The target is a response regulator receiver from Lunatimonas.

Target sequence: MRGLEILLVEDNEGDIYLIQEAMEGLSVPVKLAIKKDGQQAMDYLLESVERDPKSLPDLILLDINLPKKNGHEVLQFIKQNDKLRHLPVIMLTTSSSPEDVLTAYQHYASSYVTKSSHEQDLSGVMALLEDFWVNLAKLPSRR

Starting binder sequence: PPRRTPLELFRAPGVPREQRGALLLLMAFTEIAEAEGQPRPAERFRRALERFRRQVEEELRRAQ

Predicted complex (target, then binder):
């Protein structure tokens, strides 16, 4: 089973360590590519598209505060490219600004009304995630 | 006081690394399911994320 391929765009060594540590705690295999500035991230994505679109990451973790090209510039680059704009991106903000809180609140509004389920404990969450990933990552071919 | 977002809890001191990993994966799979045009799995992950976020936040508050 292929691992979840994540591109981490982050230059802060503490944040890189925190994310690497979290990945080690997962039962889902994770392959992490790290780029420490926005230009390197953009170059990496373009090279991946050109060589083999199947080598594109499954997820991008993107810090806002990056040298050379900041995170907003990298996000704009991704969304303006027809071959990249489908890629899921999580922006790594360090602030609890009202804008960030409002955005998170809007994403959670529908989930506030959910009823209790077995998926709320850690083992149930991990089973749910593994089931989804196996179905998504599975053949028709061994890529 | 306002509740913390999953990303804020992911970064919070005192959260066990297994719970940090689960928070990250739930956020990630929500985005992946949305990008794949799968609204039912995405909604299921959003609900699971909120329930798990509450559990992590309760445990963090009890440790204070």
């Amino acid at each position: 089973m292929r691992g979840l391929e994540i591109l981490l765009v982050e230059d802060n060594e503490g944040d890189i360590y925190l994310i690497q540590e979290a990945m080690e705690g997962l039962s889902v295999p994770v392959k992490l590519a790290i780029k420490k500035d926005g230009q390197q991230a953009m170059d990496y994505l373009l090279e991946s598209v050109e060589r083999d679109p199947k080598s594109l990451p499954d997820l991008i973790l993107l810090d806002i505060n990056l040298p050379k090209k900041n995170g907003h510039e990298v996000l704009q680059f991704i969304k303006q490219n027809d071959k990249l704009r489908h890629l899921p991106v999580i922006m790594l903000t360090t602030s609890s600004s009202p804008e960030d809180v409002l955005t998170a609140y809007q994403h959670y509004a529908s989930s506030y009304v959910t009823k209790s389920s077995h998926e709320q404990d850690l083992s149930g969450v991990m089973a749910l995630l593994e089931d989804f990933w196996v179905n998504l990552a599975k053949l028709p071919s061994r890529r | 006081p306002p509740r913390r977002t999953p990303l804020e809890l992911f970064r919070a001191p005192g959260v066990p690394r297994e719970q940090r990993g689960a928070l990250l994966l739930l956020m990630a799979f929500t985005e992946i399911a949305e990008a794949e045009g799968q609204p039912r799995p995405a909604e299921r992950f959003r609900r699971a994320l909120e329930r798990f976020r509450r559990q992590v936040e309760e445990e963090l508050r009890r440790a204070q």

All structures and changes in binding described here are computed predictions, with no measurement to confirm them.

## Candidate 1: L7D, Q38N

In the binder, L7 of helix 1 rests on target L92, and loop residue Q38 grazes target F132 and L136. With L7D and Q38N, predicted affinity is lower, so the starting design remains the baseline. The candidate has no reliable pose. A charge beside a nonpolar leucine may be the cost, though the two substitutions cannot be separated.

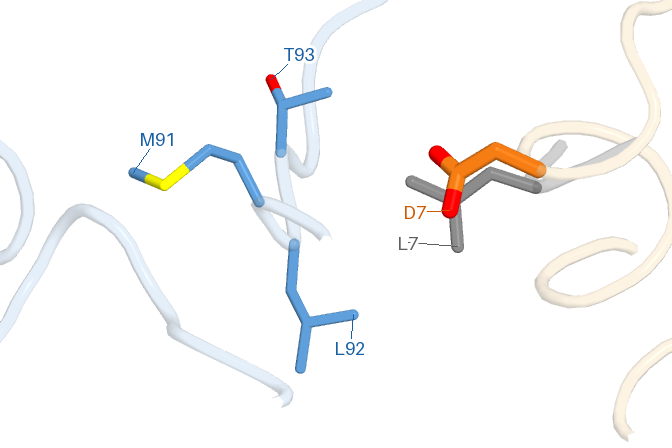
L7D overlaid on the baseline, with the old side chain gray, the new one orange, and target M91, L92 and T93 blue. These views use one predicted model apiece and draw its polar contacts as dashes; some don't hold up in repeat predictions, and the text doesn't count them.

## Candidate 2: F29N, F52H

Binder F29, in helix 2, sits among target L4, L129, F132 and W133, while F52, in helix 3, meets target D121, L122 and V125. Changing them to asparagine and histidine ranks worse. The new contacts are uncertain, but polar side chains probably cover these largely hydrophobic patches less well.

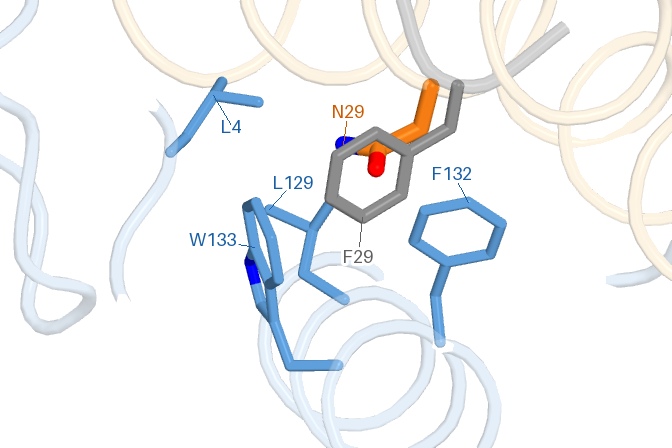
F29N among target L4, L129, F132 and W133.

## Candidate 3: L26V, F29N, A35K

F29N now comes with changes to binder L26, which lies against target V125 and L129, and binder A35, which touches target P88. The calculation disfavors the set and cannot place it with confidence. Helix 2 plausibly loses packing around target L129.

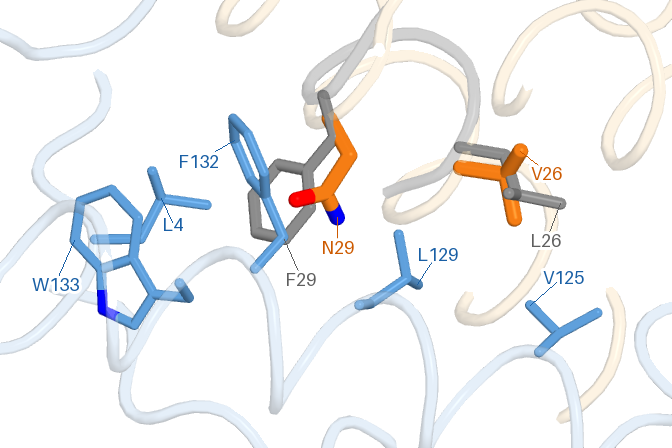
F29N and L26V overlaid on the baseline near target L4, V125, L129, F132 and W133.

## Candidate 4: A28G, R51S

Both substitutions shorten a binder residue: A28 contacts target L59, and R51 leans on target Q120. The candidate ranks better and becomes the baseline.

S51 keeps the Q120 contact and hydrogen-bonds to the backbone of target H118 and Q120, while G28 only brushes target L59 and I90. Binder I32 and A48 gain contacts with target F132 and Q120, respectively, and binder F10 and E31 lose theirs with target A22 and I90. A short hydroxyl side chain may suit the backbone of this target loop, although G28 could also contribute.

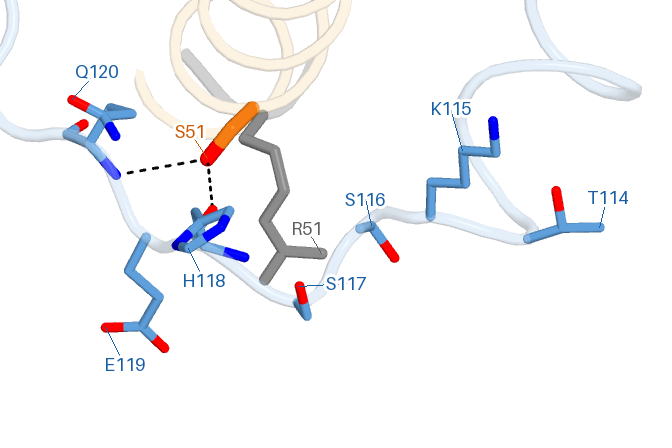
R51S beside the target stretch from T114 to Q120.

## Candidate 5: G28W, R54M

Tryptophan replaces binder G28, near target L59 and I90, and methionine replaces binder R54, which just reaches target S116. Predicted affinity is much lower, and no dependable pose emerges. A site that accepts alanine and glycine probably lacks room for an indole ring.

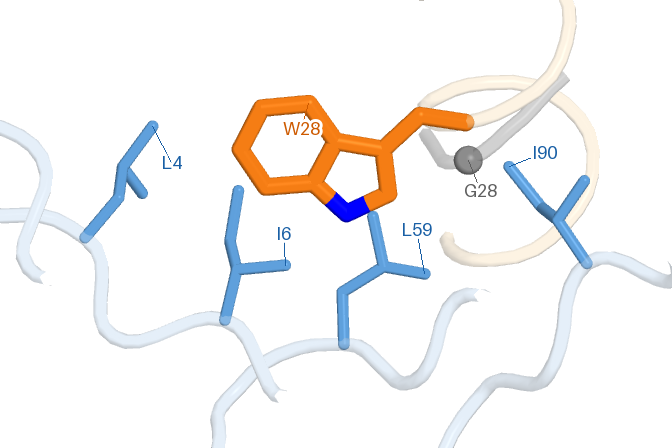
G28W with target L4, I6, L59 and I90.

## Candidate 6: R3Q, L24E

Binder R3 skims target Y105, and binder L24 nestles against target M23 and L61. Substituting glutamine and glutamate is expected to hurt greatly. The binding geometry is unresolved, but burying a carboxylate among nonpolar side chains is the likelier problem.

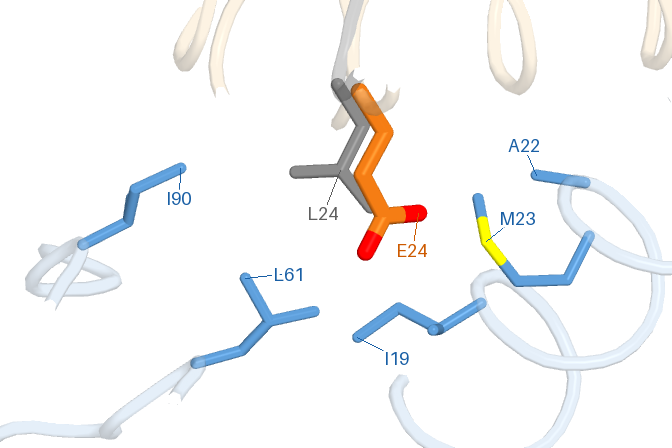
L24E overlaid on the baseline near target I19, A22, M23, L61 and I90.

## Candidate 7: L26S, E36Q, E50I

Binder L26 covers target V125 and L129, and binder E50 touches target Y112. The binder's E36 lies on target L136, with a hydrogen bond to S141 and a salt bridge to R142. The triple substitution ranks far worse. With no trustworthy pose, the loss of both leucine packing and a charge pair is only a likely explanation.

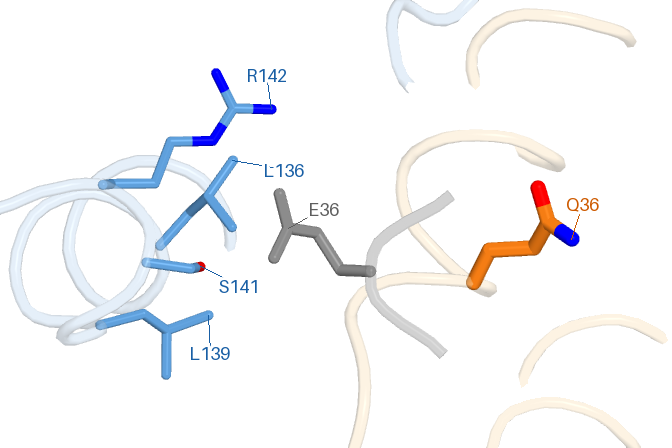
E36Q overlaid on the baseline near target L136, L139, S141 and R142.

## Candidate 8: R3P, R47L

Two binder arginines change: R3, in light contact with target Y105, and R47 of helix 3, against target Y112. Predicted affinity is much higher, and both substitutions enter the baseline.

L47 meets target Y112 and K115, while P3 has no persistent partner. Binder F10 regains target A22, and binder I32 loses target F132. Proline may stiffen the N-terminal loop, and leucine may fit its neighbors well in this background, but the modest contact changes do not show which matters.

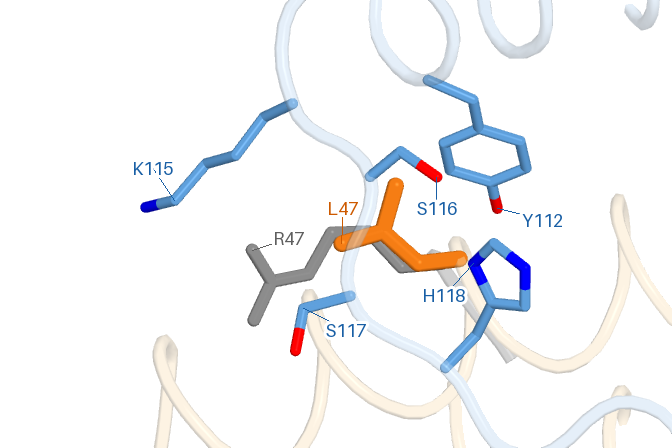
R47L with target Y112 and K115 through H118.

## Candidate 9: R46E, L47R

Binder R46 lies against target Y112 and makes a backbone hydrogen bond to it, and binder L47 touches target Y112 and K115. The calculation strongly disfavors reversing the first residue's charge while restoring arginine at the second. No pose is convincing, and the pair may unsettle helix 3 at target Y112.

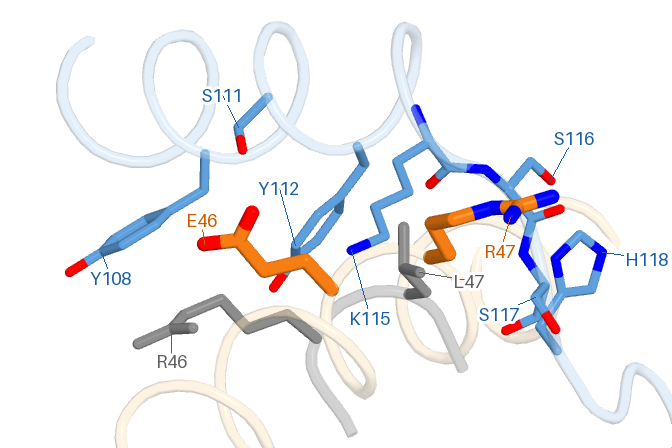
L47R and R46E overlaid on the baseline near target Y108, S111, Y112 and K115.

## Candidate 10: E34R, L47R

L47R again removes the leucine beside target Y112 and K115, this time with a change at binder E34, which has no steady target contact. The candidate ranks worse. R34 also finds no partner, R47 only grazes target V113, and binder E50 loses target Y112. Either thinner packing or the added positive charge could be responsible.

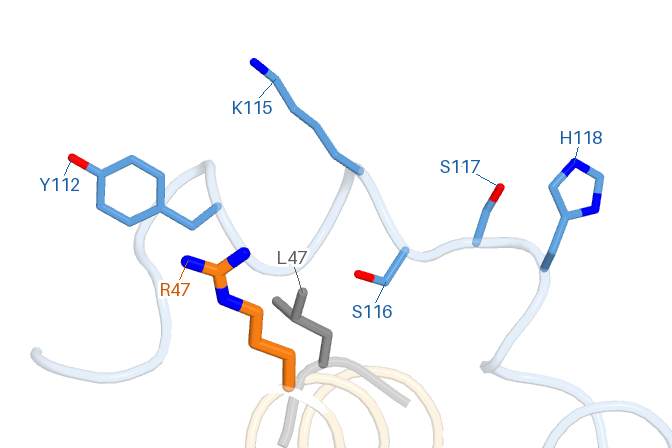
L47R with target Y112 and K115 through H118.

## Candidate 11: L24F, A48F

Phenylalanine replaces both binder L24, on target M23 and L61, and binder A48, at the edge of target L128. Predicted affinity is far lower. The complex cannot be modelled reliably, and one or both rings may be too bulky for the helices to seat.

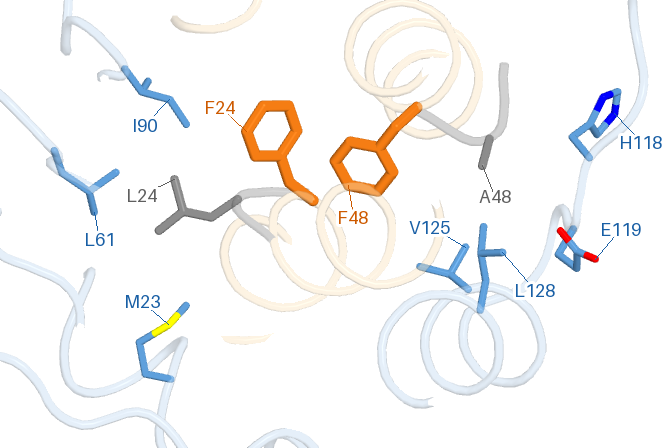
L24F and A48F overlaid on the baseline near target M23, L61, I90, V125 and L128.

## Candidate 12: M27I, I32L, E50Y

In the binder, M27 brushes target I90, I32 rests on target P88, and E50 meets target Y112. Changing them to isoleucine, leucine and tyrosine ranks much worse. There is no firm pose to explain why, though altered branching on helix 2 and a new ring on helix 3 could each spoil the fit.

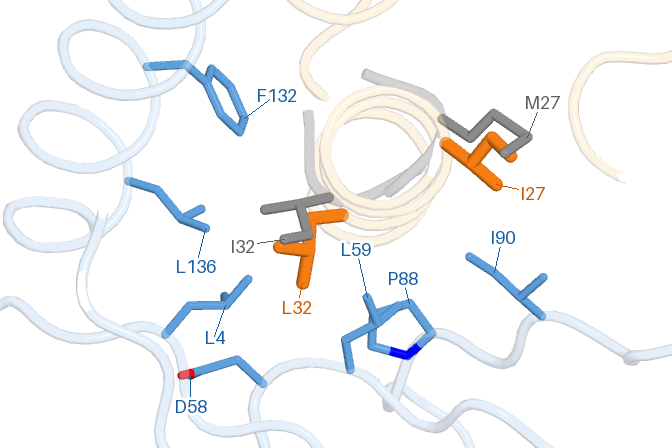
I32L and M27I with target D58, L59, P88, I90 and F132.

## Candidate 13: M27W, E36N

Binder M27 has only a marginal contact with target I90, whereas binder E36 lies on target L136 and pairs with R142. Together, M27W and E36N are expected to hurt. W27 and binder E31 now press on target I90, and binder I32 reaches target L59, but N36 has no salt bridge and scarcely meets L136. The extra packing seems not to repay that loss.

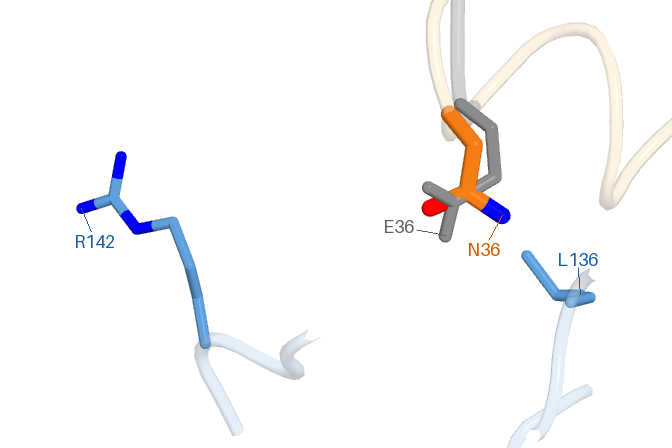
E36N beside target L136 and R142.

## Candidate 14: P6V, L25M

Binder P6, in helix 1, has no lasting target contact, and binder L25 sits against target L26 and L129. Valine and methionine at these sites are strongly disfavored by the calculation.

V6 stays free, and M25 adds target I6 and M23, but binder L26 loses target L129 and binder E50 loses target Y112. The contacts do not readily explain so large a drop. Methionine may displace its neighbors, or proline may be important to the shape of helix 1.

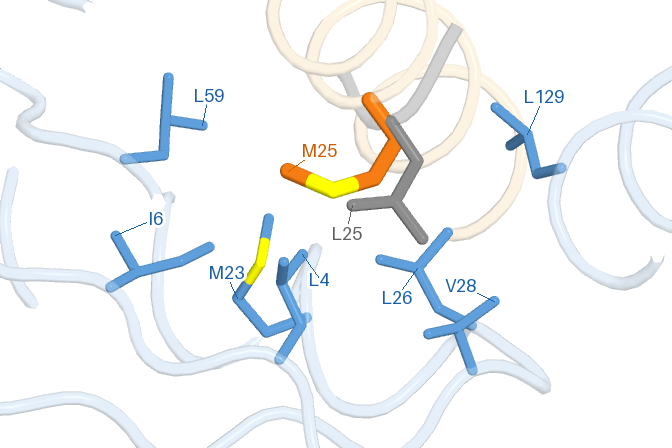
L25M among target I6, M23, L26, V28 and L129.

## Candidate 15: Q38F, E43N, E50M

Binder Q38 skirts target F132 and L136, binder E43 has no regular partner, and binder E50 touches target Y112. With all three substituted, predicted affinity is much lower. The pose is uncertain and the cause unclear, although the set removes two negative charges and may leave nonpolar groups exposed.

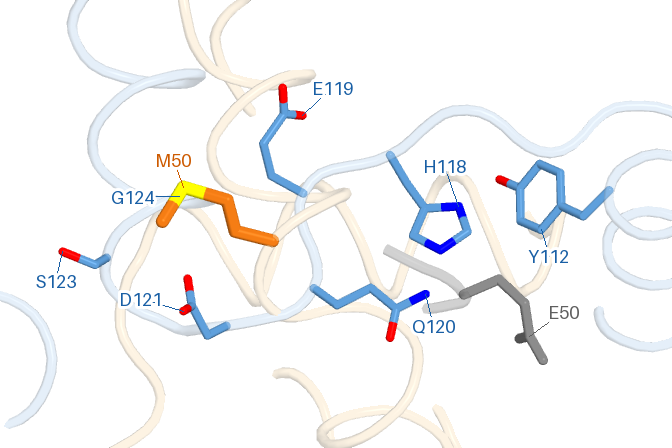
E50M overlaid on the baseline near target Y112 and H118 through D121.

## Candidate 16: E8Q, F45L, L47R

Binder E8 makes no consistent contact, F45 lies across target L128, L129 and F132, and binder L47 meets target Y112 and K115. The calculation favors this combination, which becomes the baseline.

Q8 now rests on target V101, L45 keeps target L128 and F132, and R47 just reaches target T114. Binder T5 gains target Y105 and binder I32 gains target D58 and F132, while binder E50 and S51 lose packing on target Y112 and Q120, respectively. Since L47R also appears in two disfavored candidates, the gain more plausibly comes from E8Q, F45L or both.

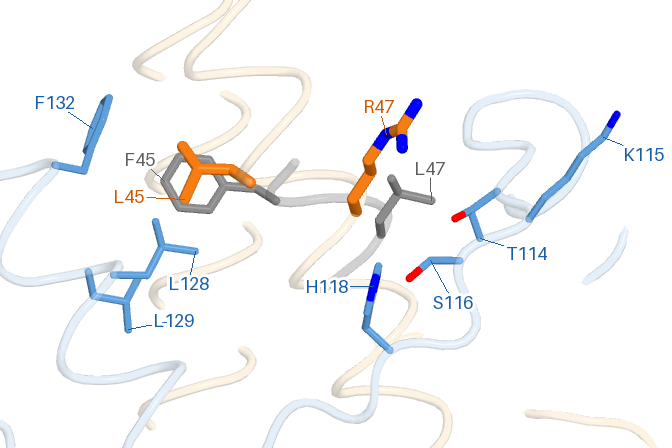
F45L and L47R with target T114, K115, L128, L129 and F132.

## Candidate 17: L7A, L45A, R53A

Alanine replaces three binder residues: L7 on target L92, L45 on target L128 and F132, and R53 on target Y105. The result ranks far worse.

A7 and A53 hold no stable contacts, and A45 keeps only F132. Binder P2, T5 and Q8 also let go of target L102, Y105 and V101. Binder I32 gains target L59, and binder R44 gains target F132 and a salt bridge to D131, but these apparently cannot offset the lost packing.

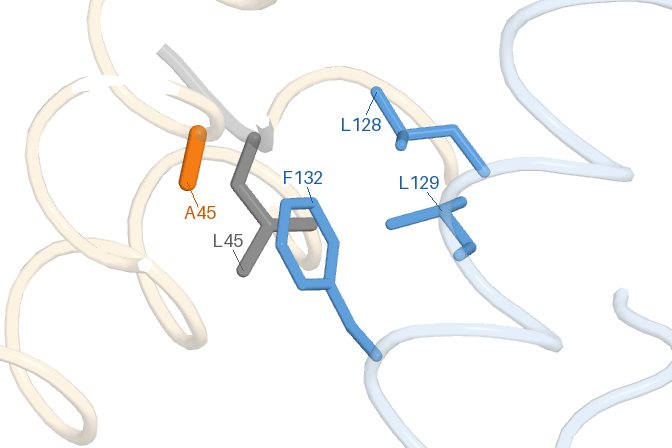
L45A beside target L128, L129 and F132.

## Candidate 18: R4K, R17H, A22L

Binder R4 grazes target V101 and Y105, and binder R17 lies along target E21 with a salt bridge to E24. The binder's A22 lightly contacts target L26, L122, V125, M126 and L129. The three substitutions are expected to hurt substantially.

L22 packs more fully against all of those neighbors but L129, H17 keeps E21 without the salt bridge, and K4 has no steady partner. Binder P2, Q8 and F10 lose target L102, V101 and A22. The missing charge pair may matter, and the larger leucine may push the binder out of position.

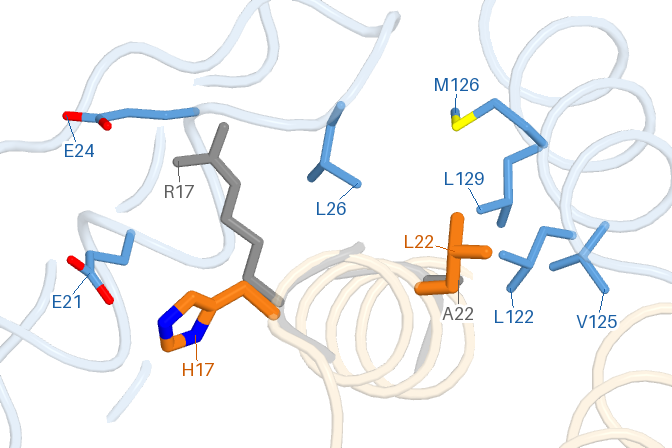
A22L and R17H with target E21, E24, L26, L122, V125 and M126.

## Candidate 19: E36Q, R46E

Binder E36 contacts target L136 and forms the salt bridge to R142, while binder R46 leans on target Y112. Neutralizing the first and reversing the charge of the second gives much lower predicted affinity. No pose is well supported. Losing the salt bridge would fit candidates 7 and 13, but R46E also appears in the disfavored candidate 9.

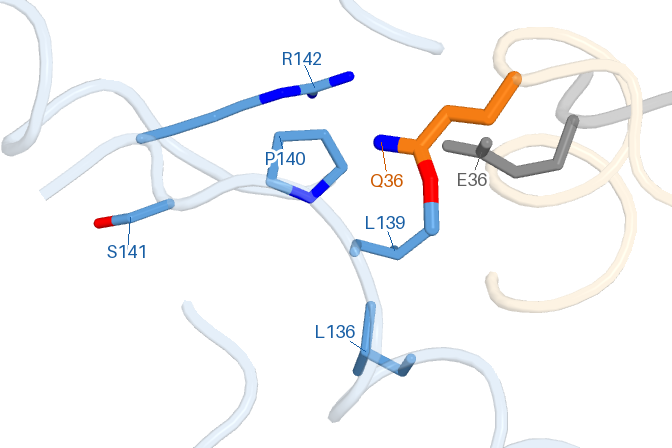
E36Q with target L136 and L139 through R142.

## The final design and what the target favors

Candidate 16 is the best design and ranks far better than the start, with a confidently predicted interface. It carries R3P, E8Q, A28G, F45L and R51S, with position 47 back to its original arginine.

Final binder sequence: PPPRTPLQLFRAPGVPREQRGALLLLMGFTEIAEAEGQPRPAERLRRALESFRRQVEEELRRAQ

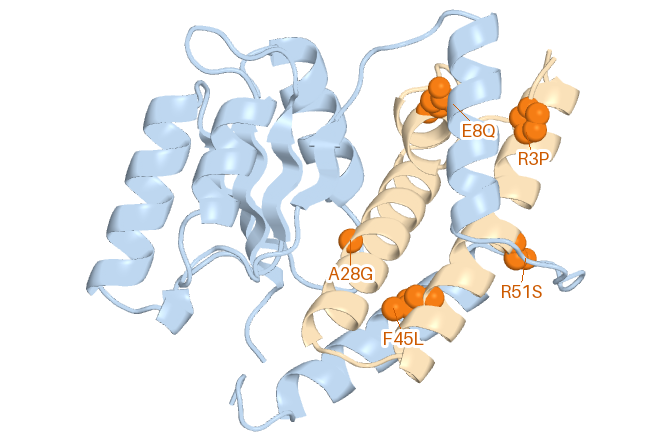
The final complex, with the target pale blue, the binder pale orange, and side chains that differ from the start as orange spheres.

The predictions favor a closely fitted hydrophobic face on binder helix 2. That means leucines at 24, 25 and 26 against target M23, L61, L26, V125 and L129, phenylalanine at 29 beside target F132 and W133, and a very small residue at 28. On either side, binder L7 and F10 cover target L92 and the helix around I19, while binder L45 and F52 cover target L128, F132, L122 and V125.

Around this core, the favored design pairs binder R11, R17 and E36 with the opposite charges of target D15, E24 and R142. A serine at binder position 51 bonds to the backbone of target H118 and Q120, and binder R46 rests on target Y112. The binder's N-terminal segment, including P3 and Q8, lies along the target helix from V101 to Y108.

The calculations disfavor candidates that make the core polar, trim its leucines to alanine, add bulk at binder positions 22, 24, 28 or 48, or give up the charges at 17, 36 or 46. More contacts at one site do not guarantee higher predicted affinity. Because every candidate combines substitutions, each of these single-position preferences remains an inference.